The target is a DUF4176 domain-containing protein from Streptococcus, or possibly one domain of it. Its binding site combines a largely hydrophobic helical face with neighboring strands and loops. The binder is a nanobody, numbered sequentially along its chain.

Target sequence: MSETLLPMGTVVKLKDQTELIIIGRGSLVEQNQELVYFEYTSVLVPTGYQQADQLYFFNNSDIREVVFMGYKNDAEIEFESNFYQLVKKAGFKKGVTEL

Starting nanobody: DVQLQESGGGSVQAGGSLTLSCTASGLIDPGYTMGWYRQAPGKERELIATILYSGKAYYKDSVQGRFIITRDNTGDNTKSTVTLQMNRLKPEDTAVYYCNTFLMSGLEQTWGQGTRVTVSS

The two are predicted to dock like this:
């Protein structure tokens, strides 16, 4: 998959048609007793965030469609440009969305 | 800013034990993870253990069951001390060991100076 990171506030549809808005990039999550990262932390459109068990974690490979591209300022561009290098340096494996 | 002070290390015979210690100061966000990496001669640096603020630990397979990482968050959440107990050491464990703090949300990393561990056969 491309090493392109989508900005905050981007709305996507996943391959299972779930519609999500990105509210975070880079989460460390326990998966199969291993600490892994996901590219995106998100919530359902339109319900949004109410509590932590309603967060969705996904990666670029899970995206079917980008519905709305989020806002990019200079800080966002800098974050995007450094994300993959720093995550690789930290040595965490990318998680896989549960089936 | 986060500052790290490492201690421990040295030389031991195979089968022996060593303890590494790392004190991080300036931590005010429970989201910081701490961990130990190592770099053997001629190899890339590898993450071998990670510990969360809660004390939950994760290990690379090559050290699972032999190394124990623990974390003590003392004071007002501005300091954490992480200890790596290394047991049943093998010559393959010879490396420079680095303490690290990492905050994913801020893409912030701080590295220790490195501590030499030598395991002789």
């Amino acid at each position: 998959m491309s090493e392109t990171l989508l900005p905050m506030g981007t709305v996507v549809k996943l391959k299972d048609q779930t519609e999500l808005i990105i509210i975070g990039r880079g989460s460390l999550v326990e998966q199969n007793q291993e600490l892994v990262y996901f590219e995106y932390t998100s919530v359902l459109v339109p319900t949004g965030y109410q509590q932590a068990d309603q967060l969705y974690f996904f990666n670029n490979s899970d995206i079917r469609e980008v519905v709305f591209m989020g806002y990019k300022n200079d800080a966002e561009i800098e974050f995007e440009s450094n994300f993959y290098q720093l995550v690789k340096k930290a040595g965490f494996k990318k998680g896989v969305t549960e089936l | 800013d986060v500052q790290l002070q490492e201690s421990g290390g040295g030389s031991v015979q195979a089968g022996g034990s060593l303890t590494l210690s790392c004190t991080a100061s300036g931590l005010i966000d429970p989201g910081y993870t701490m961990g130990w990496y190592r770099q053997a001669p001629g190899k890339e640096r590898e993450l071998i253990a990670t510990i969360l603020y809660s004390g939950k630990a994760y290990y690379k397979d090559s050290v699972q069951g032999r190394f124990i990482i623990t974390r003590d968050n003392t004071g007002d959440n501005t300091k954490s001390t992480v200890t790596l107990q290394m047991n049943r050491l093998k010559p393959e464990d010879t490396a420079v060991y680095y303490c690290n703090t990492f905050l994913m949300s801020g893409l912030e990393q701080t590295w220790g100076q490195g501590t030499r561990v030598t395991v002789s056969s």

All structures and binding effects here are computed estimates, and none has been measured. Each candidate adds its edits to the working design, the best nanobody so far. Edited positions always belong to the nanobody, and the residues they touch belong to the target.

## Candidate 1: T50L+Y58M

In CDR2, T50 packs against target L35 and F92, while Y58 lies along E30, E34 and L35 and hydrogen-bonds to E30. With T50L+Y58M, predicted affinity falls sharply. No reliable pose emerges. Crowding at 50 or losing the ring at 58 could be responsible.

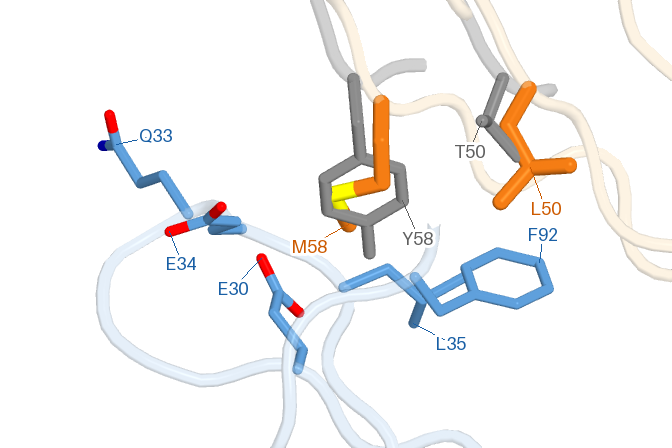
T50L+Y58M near target E30, L35 and F92, with old side chains gray, new ones orange and target residues blue. Dashes in these pictures mark polar contacts in a single prediction; the discussion ignores those that don't recur across predictions.

## Candidate 2: K56R+F102A

K56 in CDR2 grazes target E30, and F102 in CDR3 rests on A90 and F92. Following K56R+F102A, the target is expected to be bound far more weakly. The pose is uncertain. Arginine preserves the charge, so removing the hydrophobic ring is the likelier cause.

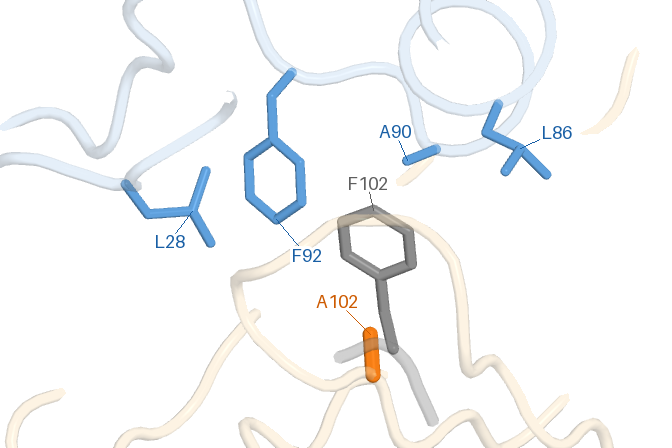
F102A near target L28, L86, A90 and F92.

## Candidate 3: Y58S

This edit alone replaces the tyrosine lying along target E30, E34 and L35. In predicted binding, the working design has the advantage over Y58S. Serine touches E34 and L35 and hydrogen-bonds to the L35 backbone, but loses E30. The new bond apparently cannot replace a broad ring.

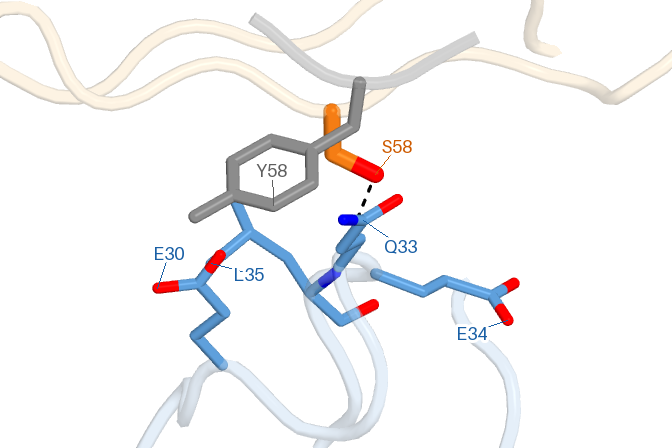
Y58S beside target E30, Q33, E34 and L35.

## Candidate 4: Y58F+Q109E

Y58 gives up the hydroxyl that bonds to target E30, and Q109 in CDR3, which brushes L86, K89 and A90, becomes acidic. The computed verdict on Y58F+Q109E is little change, so neither edit is kept. F58 covers E30, Q33, E34 and L35, while E109 packs on L86 and forms a salt bridge with K89. The hydroxyl looks dispensable, although the edits could offset each other.

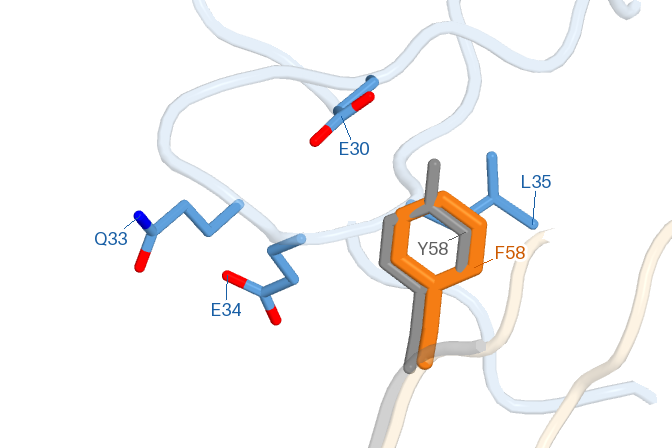
Y58F beside target E30, Q33, E34 and L35.

## Candidate 5: Y58F+M104L

The same edit at 58 accompanies one at M104, a CDR3 residue touching target G26, L28 and V87. Against the working design, Y58F+M104L ranks higher for predicted binding, and both edits are carried forward.

L104 keeps G26 and V87 and reaches target Y37 and F83, while nanobody L52 gains contact with L35. Since Y58F also appeared in the preceding tie, branched leucine fitting between strand and helix probably contributes, though it is not tested alone.

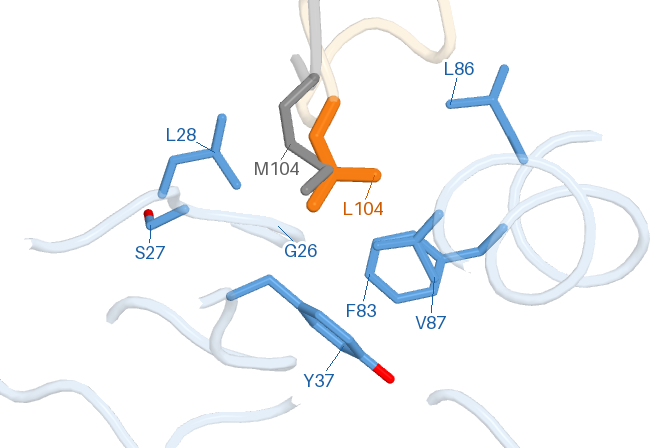
M104L among target G26, Y37, F83 and V87.

## Candidate 6: L104M+S105I

L104 sits against target G26, Y37, F83 and V87, and neighboring S105 skims R25, G26 and F79. L104M+S105I is flagged for a predicted affinity loss. I105 takes over much of leucine's site and forms a backbone hydrogen bond with G26, leaving M104 on F79. Nanobody F102 loses L86 and A90, suggesting a costly shift of the loop.

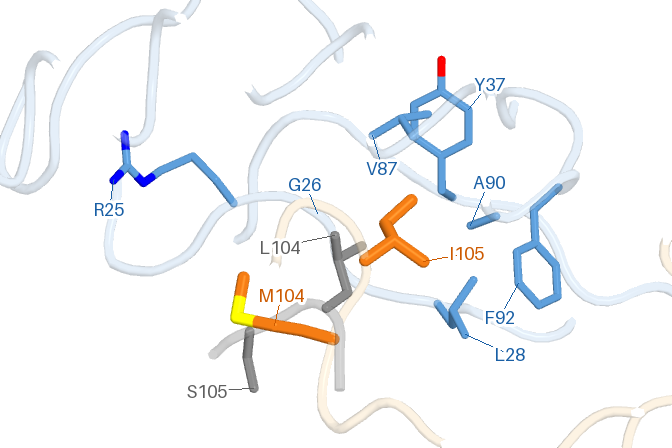
L104M+S105I near target G26, Y37 and V87, with the old binder laid onto the new pose.

## Candidate 7: F58W+F102Y

F58 covers the target's E30 to L35 patch, and F102 contacts L28, L86, A90 and F92. With F58W+F102Y, modelled affinity drops steeply. There is no dependable pose to inspect. Tryptophan may be too large, or tyrosine's hydroxyl may be unwelcome among hydrophobic neighbors.

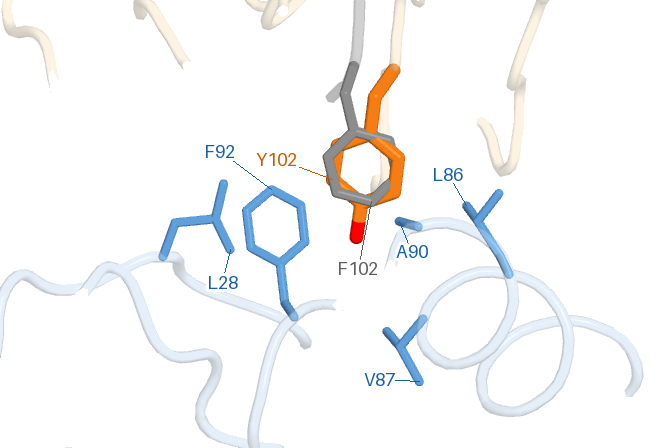
F102Y near target L28, L86, A90 and F92.

## Candidate 8: L104F+L107Y

L104 lies between the target's strand and helix, while L107, also in CDR3, touches F79, N82 and F83. Following L104F+L107Y, weaker binding is expected. F104 adds S27, L28 and L86 to its contacts, and Y107 retains only F79, hydrogen-bonding to its backbone. Nanobody L52 leaves L35. The larger rings may disturb the overall fit despite their new contacts.

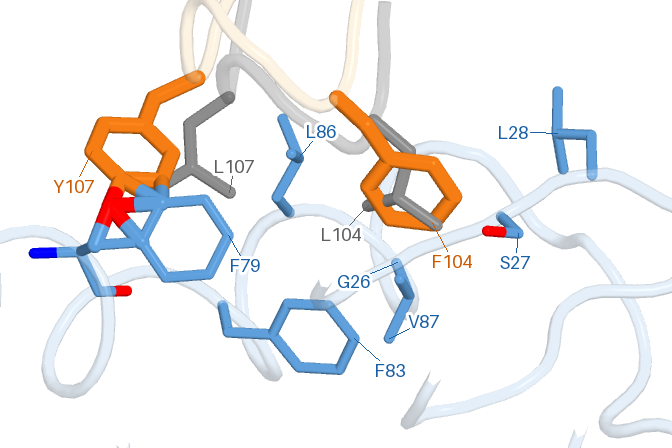
L104F+L107Y near target G26, L28, F79 and F83.

## Candidate 9: F58N+L107E

Polar side chains replace F58, on the target's E30 to L35 patch, and L107, on F79, N82 and F83. The predicted advantage goes to the working design over F58N+L107E, by a wide margin. No convincing pose forms. Losing the ring or placing charge beside target phenylalanines could each hurt.

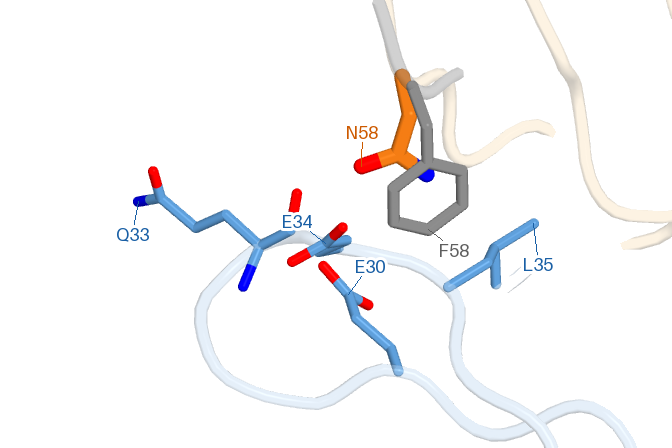
F58N beside target E30, Q33, E34 and L35.

## Candidate 10: T50I

T50, against target L35 and F92, swaps its hydroxyl for more hydrocarbon. The computed verdict on T50I is detrimental. Isoleucine keeps both partners, and CDR3 even gains contacts with L28 and L86, so the contacts do not explain the loss. Threonine's size or polarity may suit this spot better.

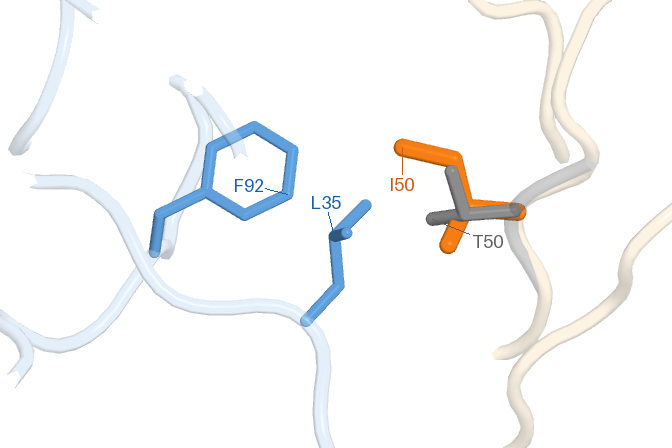
T50I beside target L35 and F92.

## Candidate 11: K56Q+F58N

In the working design, K56 forms a salt bridge with target E30, which F58 also touches. K56Q+F58N ranks far lower for predicted binding. Its pose is unresolved. Removing both the positive charge and the ring plausibly leaves CDR2 little hold on this patch.

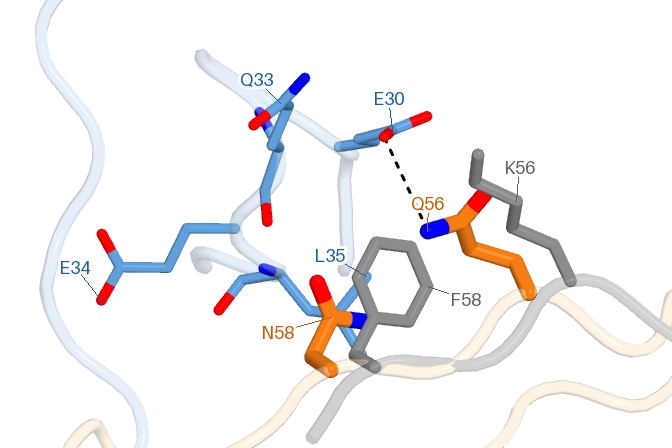
K56Q+F58N near target E30, Q33, E34 and L35.

## Candidate 12: S105K+Q109D

Two CDR3 residues at the margins gain charges: S105, near target R25, G26 and F79, and Q109, near L86, K89 and A90. S105K+Q109D is flagged for a large predicted loss. D109 forms a salt bridge with K89, but K105 finds no stable partner, and nanobody L52 and F58 lose contacts. Repulsion between K105 and target R25 might help displace the binder.

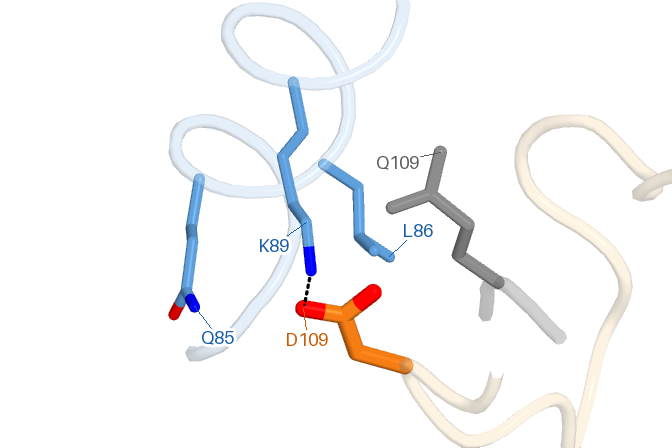
Q109D near target Q85, L86 and K89, with the old binder laid onto the new pose.

## Candidate 13: T33Y+L104V

T33 in CDR1 only brushes target L28, whereas L104 reaches G26, Y37, F83 and V87. With T33Y+L104V, computed affinity is much reduced. Y33 packs against L28, which nanobody F102 loses, and V104 keeps only G26. Valine seems too short to reach the helix, and tyrosine may compete with F102.

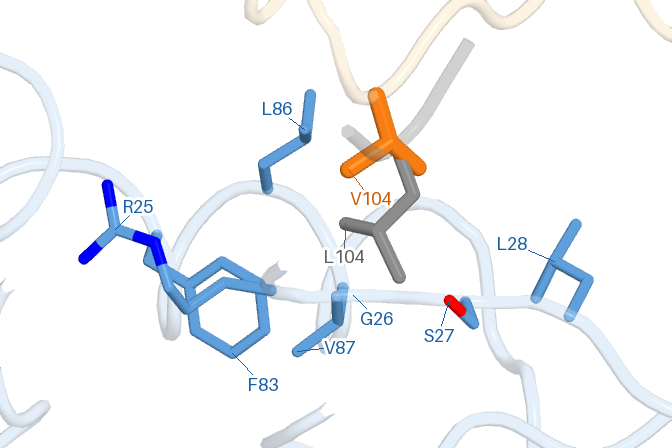
L104V near target G26, F83 and V87.

## Candidate 14: L107G

This edit removes the side chain resting on target F79, N82 and F83. Following L107G, tighter binding is expected, and it joins the working design.

Glycine merely grazes F79 and L86, but nanobody S105 gains a backbone hydrogen bond with target G26. Glycine's flexibility probably lets CDR3 settle against the strand. A side chain that makes contacts can still constrain its loop.

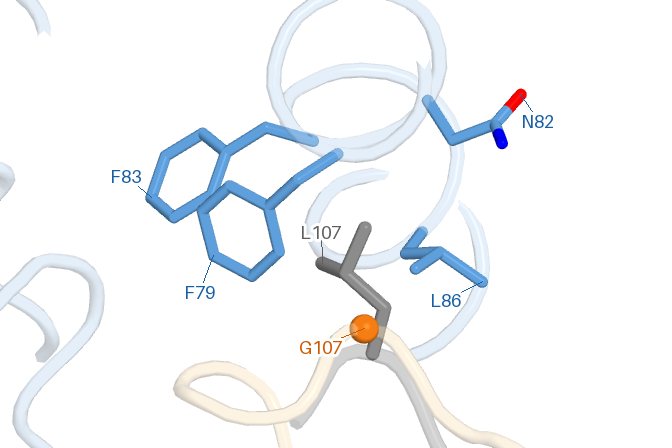
L107G near target F79, N82, F83 and L86.

## Candidate 15: T50S+F58K

T50 now touches only target F92, and F58 still covers E30, Q33, E34 and L35. In modelled binding, the working design holds a large advantage over T50S+F58K. No trustworthy pose results. Although lysine could complement the glutamates, the lost ring, or threonine's lost methyl, may matter more.

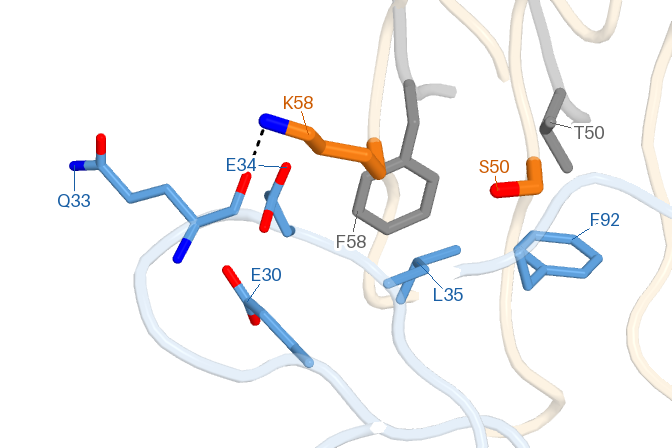
T50S+F58K near target E30, E34, L35 and F92.

## Candidate 16: K56R+G106R

K56 pairs with target E30, and G106 in CDR3 makes slight contact with F79. The computed verdict on K56R+G106R is beneficial, and both edits are kept. R56 maintains the salt bridge, while R106 still only grazes F79. Arginine may engage the carboxylate better, but the contacts neither explain the gain nor assign it to one edit.

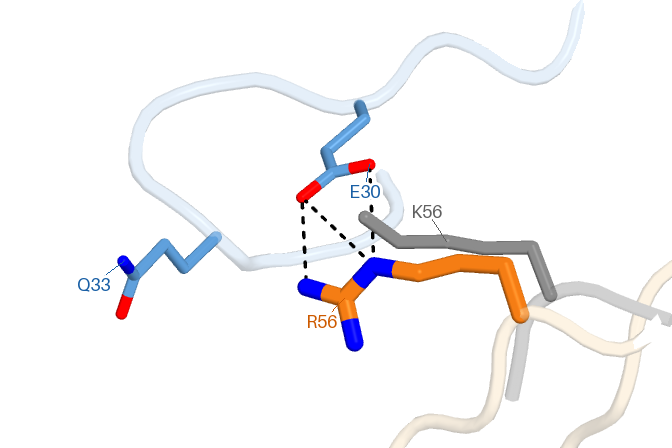
K56R beside target E30 and Q33.

## Candidate 17: L103S+Q109G

In CDR3, L103 has no consistent target partner, and Q109 now packs against L86. L103S+Q109G ranks below the working design for predicted binding. Both new residues only skim L86, and nanobody L52 loses L35. Reduced helix contact or a looser loop could account for this.

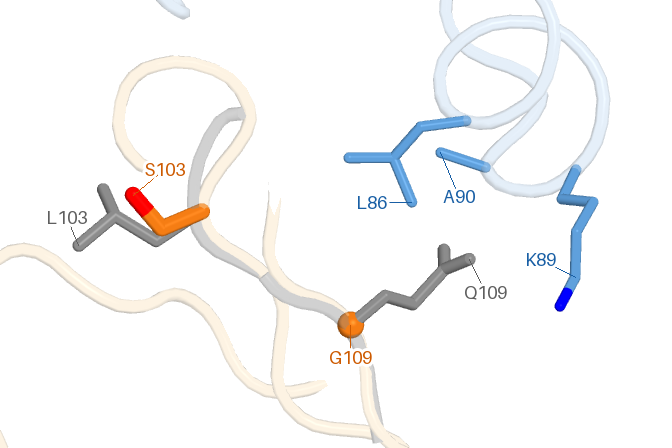
L103S+Q109G near target L86, K89 and A90.

## The final design

Candidate 16 is the overall best, carrying K56R+Y58F+M104L+G106R+L107G. Its interface is modelled with confidence, and it is predicted to bind far better than the starting nanobody.

Final sequence: DVQLQESGGGSVQAGGSLTLSCTASGLIDPGYTMGWYRQAPGKERELIATILYSGRAFYKDSVQGRFIITRDNTGDNTKSTVTLQMNRLKPEDTAVYYCNTFLLSRGEQTWGQGTRVTVSS

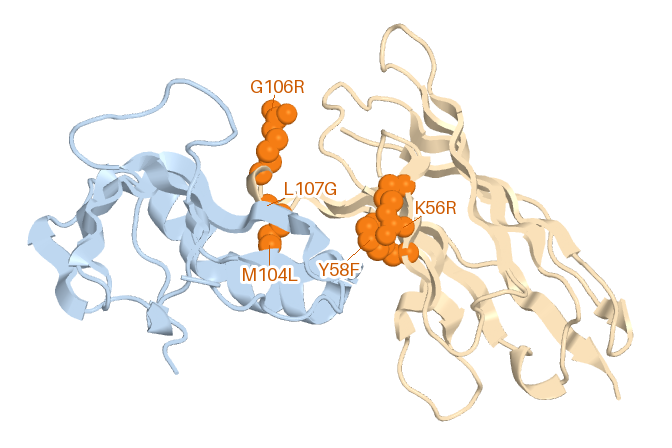
The final complex, with the target pale blue, the binder pale orange and side chains that differ from the start as orange spheres.

## What this target wants

In CDR2, the predictions favor a positive side chain at 56 beside target E30, a phenyl ring at 58 across E30, Q33, E34 and L35, and threonine at 50 against F92. In CDR3, they favor phenylalanine at 102 among target L28, L86, A90 and F92, and leucine at 104 between strand and helix. Glycine at 107 appears to help S105 bond to the target's G26 backbone.

The unedited framework completes the interface: nanobody Y37 hydrogen-bonds to the backbone of target A90, L47 touches F92, and W111 rests on K89.

The predictions argue against removing the ring at 58 or putting isoleucine at 50. Paired edits also suggest caution with replacing F102, resizing L104 or enlarging S105. Neither candidate with a salt bridge to target K89 improves predicted binding, so an added contact is best judged by how the whole interface responds.